Interviewer: Which surface of the target does this antibody cover?

Designer: A mostly helical patch, with a few adjoining loop residues, on a DUF4286 domain-containing protein from Bacteroidota. The binder is an antibody Fv, and both its heavy and light chains reach the patch.

Interviewer: Here is the target sequence: MILYNVTVSLDENIEADWLQWMKEDHIPKVMDTGMFVDRKIFKLLSHEQEGAITYAIQYFADSINHIHEYQEKYAEALQAQHTEKFKDKFVAFRTMLEHVD

And here is the starting design: VH: QVQLVQSGAEVKKPGASVKVSCKGSGYSLKKVAIHWVRQAPGQRLEWIGEINAAVGLEKYNQKFKGRVTLTVDISASTAYMELSSLRSEDTAVYYCARFDPSTDIIALLIWGQGTLVTVSS VL: DVVMTQSPLSLPVTPGEPASISCRSSQSVLDSYGYTWLNWYLQKPGQSPQLLIYGVSDRASGVPDRFSGSGSGTDFTLKISRVEAEDVGVYYCMQDLKVPYTFGQGTKVEIK

Structure prediction before any mutation:
Amino acid sequence: MILYNVTVSLDENIEADWLQWMKEDHIPKVMDTGMFVDRKIFKLLSHEQEGAITYAIQYFADSINHIHEYQEKYAEALQAQHTEKFKDKFVAFRTMLEHVD
Amino acid sequence: QVQLVQSGAEVKKPGASVKVSCKGSGYSLKKVAIHWVRQAPGQRLEWIGEINAAVGLEKYNQKFKGRVTLTVDISASTAYMELSSLRSEDTAVYYCARFDPSTDIIALLIWGQGTLVTVSS
Amino acid sequence: DVVMTQSPLSLPVTPGEPASISCRSSQSVLDSYGYTWLNWYLQKPGQSPQLLIYGVSDRASGVPDRFSGSGSGTDFTLKISRVEAEDVGVYYCMQDLKVPYTFGQGTKVEIK
């Protein structure tokens, strides 16, 4: 099990619109690539910076190869959709984690 | 078991269009890209393009610019390739293909049986 | 376009003997995450292509272990340790990193 974790820090002014769009449109599209078997979304409650709201969107894949396919074939297009809608109002970074227990 | 079943052979005149269907089973057509590949007699395999309708993603080989349209009818689990302005060099077997997301294989694994399109005067 | 060049184009073999097919790409097919997008297919007479090897060296399900892939950079090799009669057909290498995805010319393996 591989976790593809997307950490997104938002301007707090867009939180409601962003969360609705993520739940109803963007996350479903990522899942519709077929590369991930599950997803979870979490709001960061500790170590927050003023004026910013941070979320972790967790996508779970059965194999690192599914993440390779996602990153090479889908990620740019889907990230561009997110950027087009919320330009200059967020920053994101991505990590890959392997389940070890 | 995931399968791709294509429409039957077609004979067309130059300048006409052809629309080849590719019917799949299971969730794969809804969420996974369908690729199209052709093979002219005695020639190598040639990639035409891909479509993932759920994501809204399409990619085309520039060689076919403006002549190929890929679509998916999700409710019918059927992908389509339409090739217009046919030429004699478009005579080939046309395949649909996809990978199987239930495995770690990230290559074209599942292939349709092929559809012969013959373009003759 | 990434040009895939196979050698030899025709390979007559005696059953039970090894066979080796080379493939060279005109550009690297290694992505920024360390995955090499190089696949091998067999097309038996009158059939659709069949995946043998993906990611340079990984066998697809049900592919016998007499098939092995290797290589790096732009130079790749498919080996058949002991050719059987059912192995006849045309072998293609293929890259699926850079659009358009491209196949080699094919190597026709036949029993002599």

Numbering runs sequentially along each chain rather than following an antibody scheme. How should I read the results?

Designer: The structures and the effects on binding may be believable, but all are computed and none is measured. Each step is made on the best design so far and compared with it.

Interviewer: If heavy Phe99→Arg and light Trp37→Lys were made together, how would binding fare?

Designer: It is predicted to suffer greatly, so neither replacement is kept. Heavy Phe99, in CDR-H3, rests against target Met35 and Glu69, while light Trp37, in CDR-L1, spreads across target His68, Glu69, Glu72 and Lys73. Positive charges might seem suited to those glutamates, but flexible side chains probably cannot replace the broad packing of the rings. The variant has no reliable modelled pose, and neither replacement can be blamed alone.

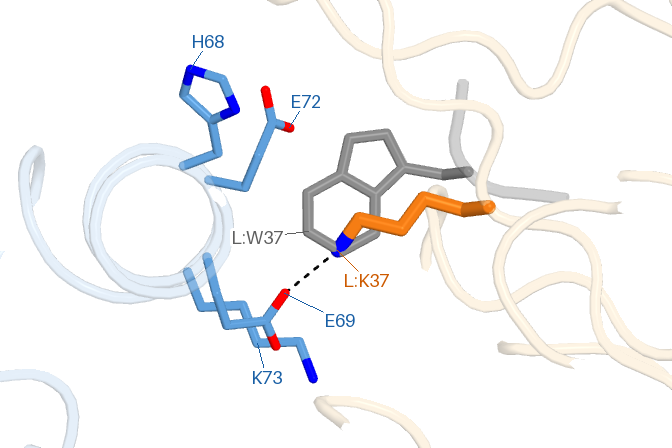
Light Trp37→Lys, with the old side chain in gray, the new one in orange, and target His68, Glu69, Glu72 and Lys73 in blue. Only one of the repeated predictions is pictured each time, with dashes for its possible hydrogen bonds; only those that persist from model to model count as bonds in the text.

Interviewer: Describe how the variant with heavy Asp104→Pro and light Tyr33→Arg binds.

Designer: Far more weakly, by prediction, and both are dropped. Heavy Asp104 makes a backbone hydrogen bond with target Asn65, and light Tyr33 lies against target Gln71. Proline restricts the backbone and lacks an amide hydrogen, so it may distort CDR-H3, while arginine swaps a ring for a charge. Without a trustworthy structure, either could be responsible.

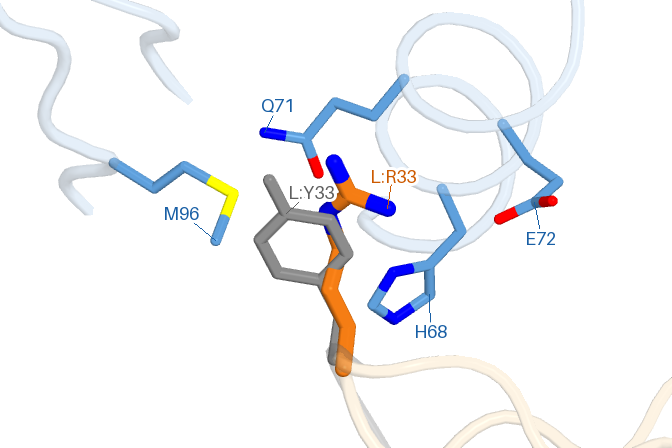
Light Tyr33→Arg beside target His68, Gln71, Glu72 and Met96.

Interviewer: Help me understand how light Asp31→His affects recognition of the target.

Designer: Predicted recognition suffers badly, so the aspartate stays. Light Asp31 sits against target Glu72, putting two negative charges close together. Histidine would remove that repulsion, but its ring may be too bulky here. That is an inference, since the variant cannot be placed on the target with confidence.

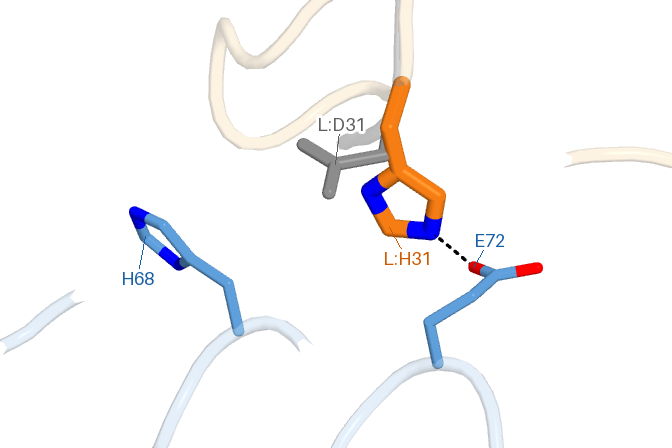
Light Asp31→His with target His68 and Glu72.

Interviewer: Is heavy Pro101→Thr better, worse or the same?

Designer: About the same in the predictions, and it is not kept. Threonine preserves this CDR-H3 position's backbone hydrogen bond with target His66 and touches target Met35, which heavy Phe99 lets go. Light Asp31 gains a hydrogen bond to target His68, and light Tyr33 bonds to target Gln71 and meets target Met96. These added contacts bring no clear benefit.

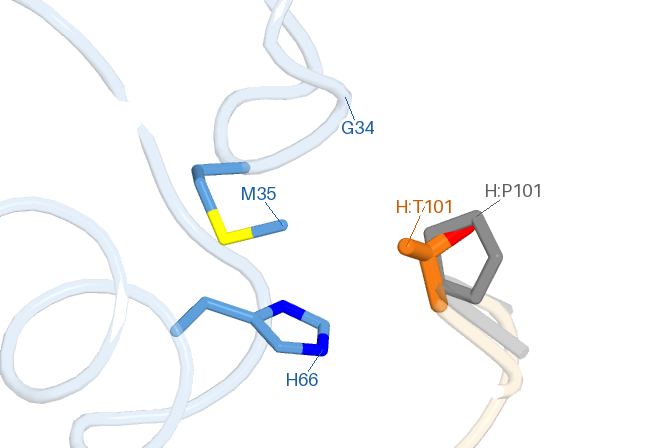
Heavy Pro101→Thr near target Gly34, Met35 and His66.

Interviewer: Should I be worried or hopeful about heavy Lys59→Phe?

Designer: Worried: binding is predicted to worsen sharply, so lysine remains. Heavy Lys59, in CDR-H2, only grazes target Lys73, yet with phenylalanine no dependable pose emerges. A rigid, nonpolar ring may disturb its surroundings, but so faint a contact does not explain the loss.

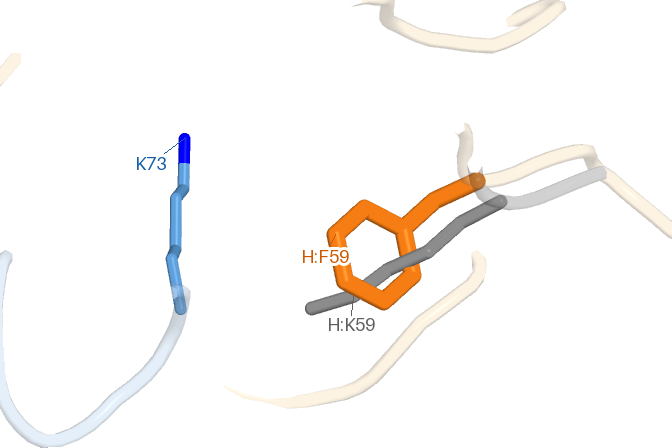
Heavy Lys59→Phe beside target Lys73.

Interviewer: What's the verdict on heavy Pro101→Ile?

Designer: Neutral, with computed binding essentially unchanged, so proline stays. The backbone hydrogen bond with target His66 survives again, and heavy Phe99 again loses target Met35. Since proline, threonine and isoleucine fare alike, the backbone probably matters more here than the side chain.

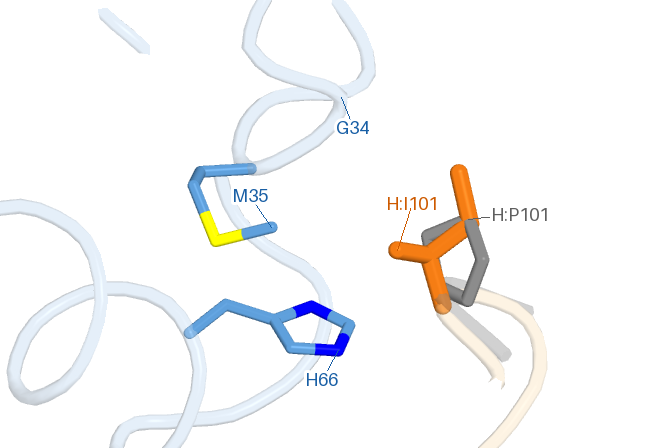
Heavy Pro101→Ile with target Gly34, Met35 and His66.

Interviewer: If heavy Lys30→Thr were made, would binding change?

Designer: It is expected to hold steady, and the replacement is left out. Either residue at this CDR-H1 position merely brushes target Asp32, so there seems little to lose. Neighbouring heavy Lys31 gains a hydrogen bond between its backbone and that of target Gly34, without evident effect.

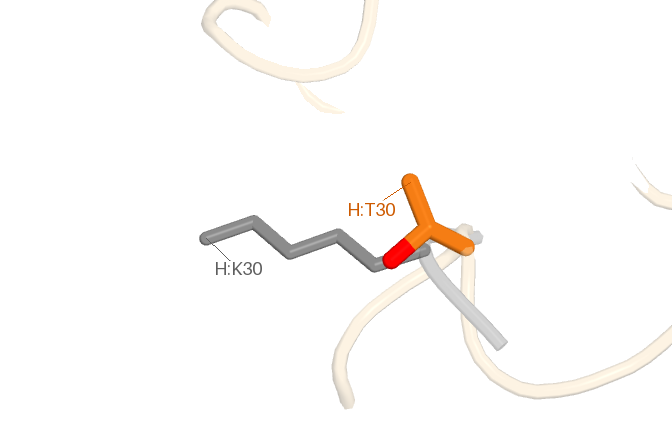
Heavy Lys30→Thr, with no target residue near enough to be drawn.

Interviewer: How does the variant with heavy Asp104→Glu and light Tyr101→Trp compare with the best design so far?

Designer: It is predicted to bind much more weakly and is set aside. Beforehand, heavy Asp104 has its backbone bond with target Asn65, and light Tyr101, in CDR-L3, hydrogen-bonds to target Lys73. Both replacements add bulk, and tryptophan lacks tyrosine's hydroxyl. Crowding is plausible, but there is no credible pose to show it, and the two effects cannot be separated.

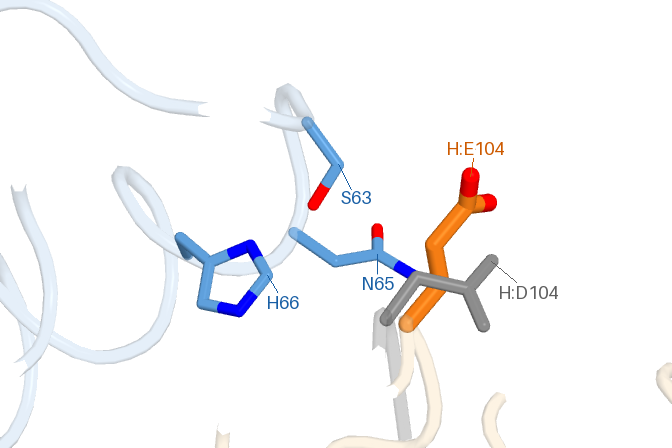
Heavy Asp104→Glu near target Ser63, Asn65 and His66.

Interviewer: What do heavy Ala54→Gly and light Asp31→Ser together do to recognition?

Designer: Predicted recognition improves greatly, and both are carried forward. Heavy Ala54 presses on target Asp32, whereas glycine only skims target Lys29 and Asp32. Light Ser31 hardly reaches target Glu72, and the clash of like charges is gone. Elsewhere, heavy Lys30 settles against target Asp32, heavy Phe99 leaves target Met35, and light Tyr101 trades its hydrogen bond to target Lys73 for packing.

Serine may relieve the repulsion without histidine's bulk, and glycine may let CDR-H2 sit more comfortably. Because they arrive together, neither gets the credit alone.

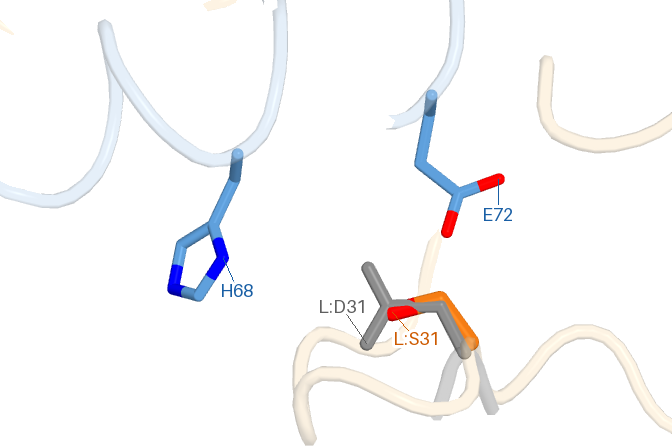
Light Asp31→Ser with target His68 and Glu72.

Interviewer: Is heavy Phe99→Ile better than that design, worse or the same?

Designer: Better, by prediction, so it joins the best design so far. Phenylalanine at this point contacts only target Glu69, while isoleucine reaches target Met35 as well. The smaller, branched side chain stays hydrophobic and may fit more neatly between the methionine and the glutamate's carbon stem.

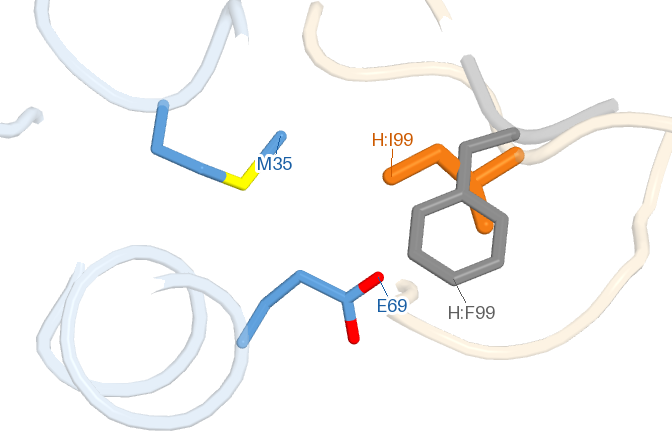
Heavy Phe99→Ile with target Met35 and Glu69.

Interviewer: Is light Tyr33→Asn cause for worry or for hope?

Designer: Neither, as it seems to leave predicted binding alone, and tyrosine stays. The ring's packing against target Gln71 gives way to hydrogen bonds with target His68 and Gln71, plus some packing on that histidine. Such bonds compete with water, which may be why the exchange comes out even.

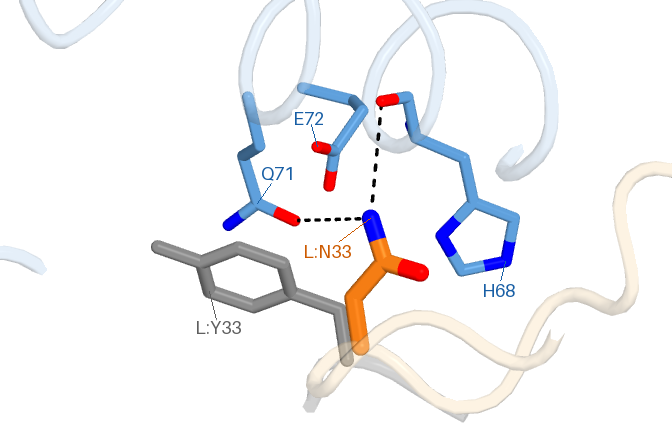
Light Tyr33→Asn near target His68, Gln71 and Glu72.

Interviewer: And the verdict on light Tyr33→Asn combined with heavy Asp104→Ser?

Designer: Neutral for modelled binding, so neither is adopted. Light Asn33 again touches target His68 and bonds to target Gln71, while light Trp37 loses contact with target Glu69. Heavy Ser104 keeps the backbone bond with target Asn65, which suggests that this position does not need a negative charge.

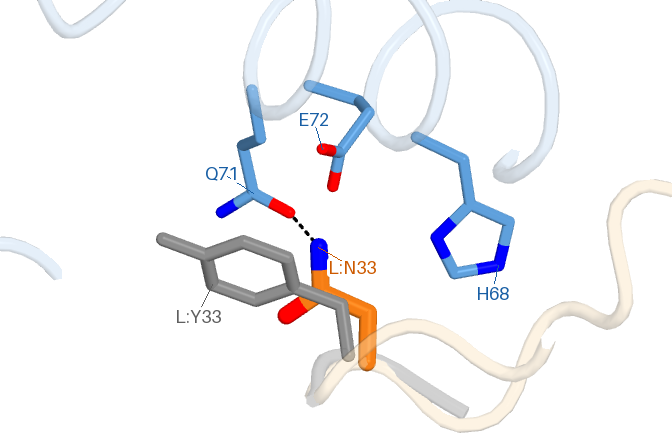
Light Tyr33→Asn in the paired variant, with target His68, Gln71 and Glu72.

Interviewer: If heavy Asn52→His were made, what would happen to binding?

Designer: It is predicted to improve, and the replacement is kept. In CDR-H2, asparagine hydrogen-bonds to the backbone of target Asp32, and both bonds to and leans on target Tyr74. Histidine gives up the bond to that tyrosine, but bonds to the backbones of target Asp32 and Thr33 and packs against target Thr33 and Tyr74. A polar ring seems well suited to doing both jobs. Meanwhile, heavy Pro101 takes over target Met35 from heavy Ile99, and heavy Val55 loses a contact with target Asp32.

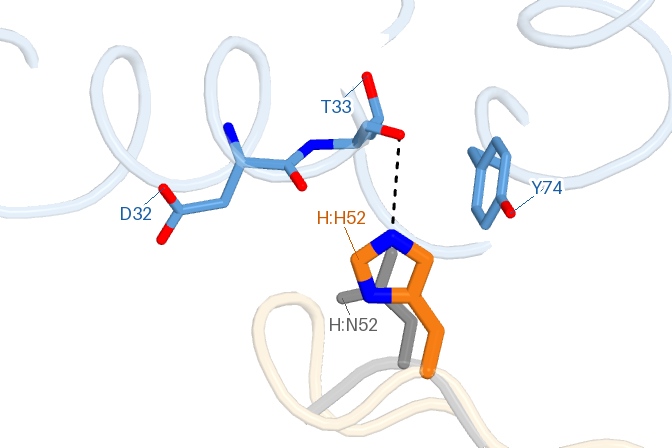
Heavy Asn52→His with target Asp32, Thr33 and Tyr74.

Interviewer: Describe how the light Tyr33→His variant binds.

Designer: In the predictions, much as the best design so far does, so it is not taken up. Histidine lies against target Gln71 just as tyrosine does. The smaller ring apparently supplies what this contact needs.

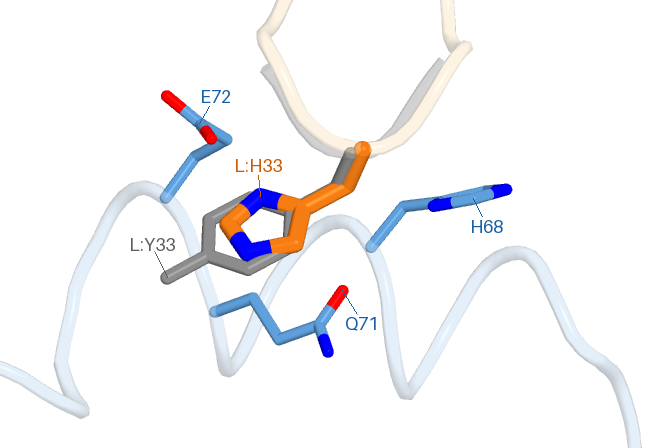
Light Tyr33→His beside target His68, Gln71 and Glu72.

Interviewer: Can you explain the effect of light Tyr33→Trp with light Leu97→Arg on recognition?

Designer: Computed recognition looks essentially the same, and neither is retained. Tryptophan extends beyond target Gln71 to target Tyr4, Ile67 and Met96. Arginine keeps leucine's packing against target Glu72 and adds a salt bridge to it. However, heavy Lys30 slips from target Asp32 and heavy Val55 from target Leu78, so losses on one chain may offset gains on the other.

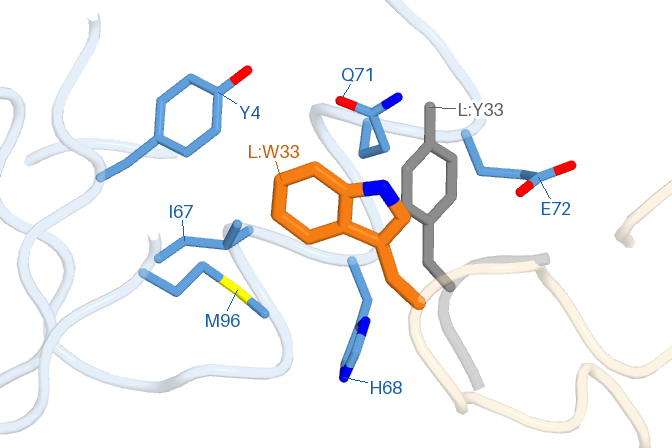
Light Tyr33→Trp among target Tyr4, Ile67, His68, Gln71, Glu72 and Met96.

Interviewer: Does heavy Ile106→Ser come out better, worse or the same?

Designer: Far worse for predicted binding, so isoleucine stays. It packs against target Asn65 and Glu69, whereas serine scarcely reaches the glutamate. Other contacts go too: heavy Ile99 with target Glu69, heavy Pro101 with target Met35, and light Trp37 with target His68. This hydrophobic side chain probably braces the centre of the interface in a way a small polar one cannot.

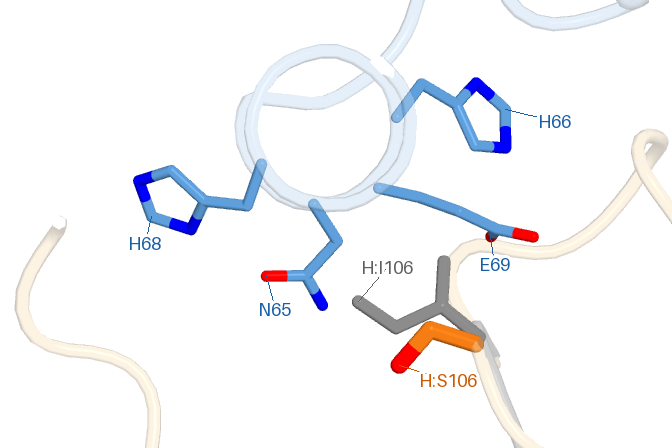
Heavy Ile106→Ser near target Asn65, His66, His68 and Glu69.

Interviewer: Should heavy His52→Lys with light Tyr101→Gln worry me or encourage me?

Designer: It should worry you, since binding is predicted to fall steeply, and both are discarded. Heavy Lys52 still touches target Thr33 and Tyr74 and bonds to the threonine's backbone, but loses the bond to the backbone of target Asp32. Light Gln101 retains little of tyrosine's contact with target Lys73. Heavy Val55 now meets target Lys29, and light Asp96 forms a salt bridge with target Lys73, yet these do not compensate. Replacing rings with flexible chains may loosen the fit at either site or both.

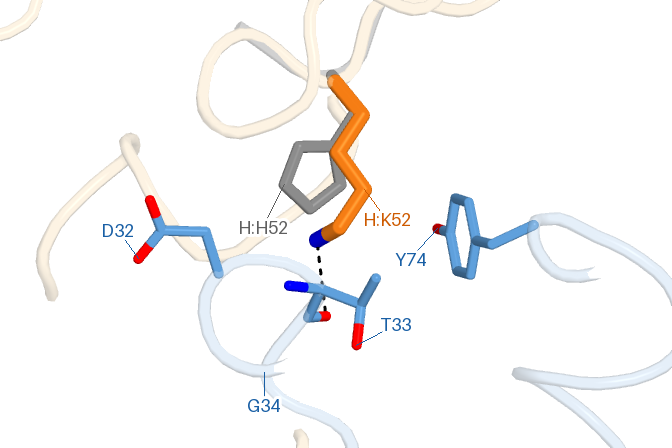
Heavy His52→Lys with target Asp32, Thr33, Gly34 and Tyr74.

Interviewer: Which design ranks best overall?

Designer: The one carrying heavy Asn52→His, Ala54→Gly and Phe99→Ile, with light Asp31→Ser. It is predicted to bind far better than the starting design, and its interface is modelled with confidence.

Its sequence is: VH: QVQLVQSGAEVKKPGASVKVSCKGSGYSLKKVAIHWVRQAPGQRLEWIGEIHAGVGLEKYNQKFKGRVTLTVDISASTAYMELSSLRSEDTAVYYCARIDPSTDIIALLIWGQGTLVTVSS VL: DVVMTQSPLSLPVTPGEPASISCRSSQSVLSSYGYTWLNWYLQKPGQSPQLLIYGVSDRASGVPDRFSGSGSGTDFTLKISRVEAEDVGVYYCMQDLKVPYTFGQGTKVEIK

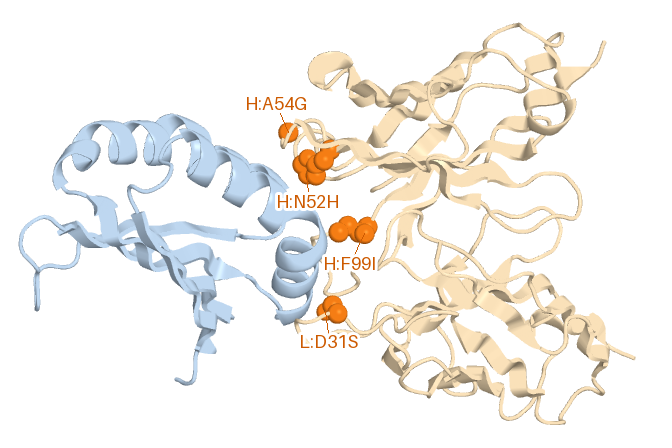
The whole final complex, with the target in pale blue, the binder in pale orange, and side chains that differ from the start as orange spheres.

Interviewer: So what does this target want from a binder?

Designer: The predictions favor hydrophobic packing around target Glu69, from isoleucines at heavy 99 and 106 alongside light Trp37. They favor a polar ring, histidine, at heavy 52, bonding to the backbone of target Asp32 and Thr33, while heavy Val55 and Leu57 cover target Tyr74. Heavy 101, 103 and 104 hold target His66 and Asn65 through backbone hydrogen bonds, and light Asp96 and Tyr101 engage target Lys73. Small, uncharged residues at heavy 54 and light 31 are favored as a pair. Heavy 30, heavy 101 and light 33 accept some variety without gain.

The predictions argue against serine at heavy 106, phenylalanine at heavy 59 and histidine at light 31. Less certainly, because the evidence comes from paired replacements, they disfavor positive charges at heavy 52, heavy 99, light 33 and light 37, proline or glutamate at heavy 104, and tryptophan or glutamine at light 101. On this surface, a well-fitting side chain appears to count for more than an extra hydrogen bond or salt bridge.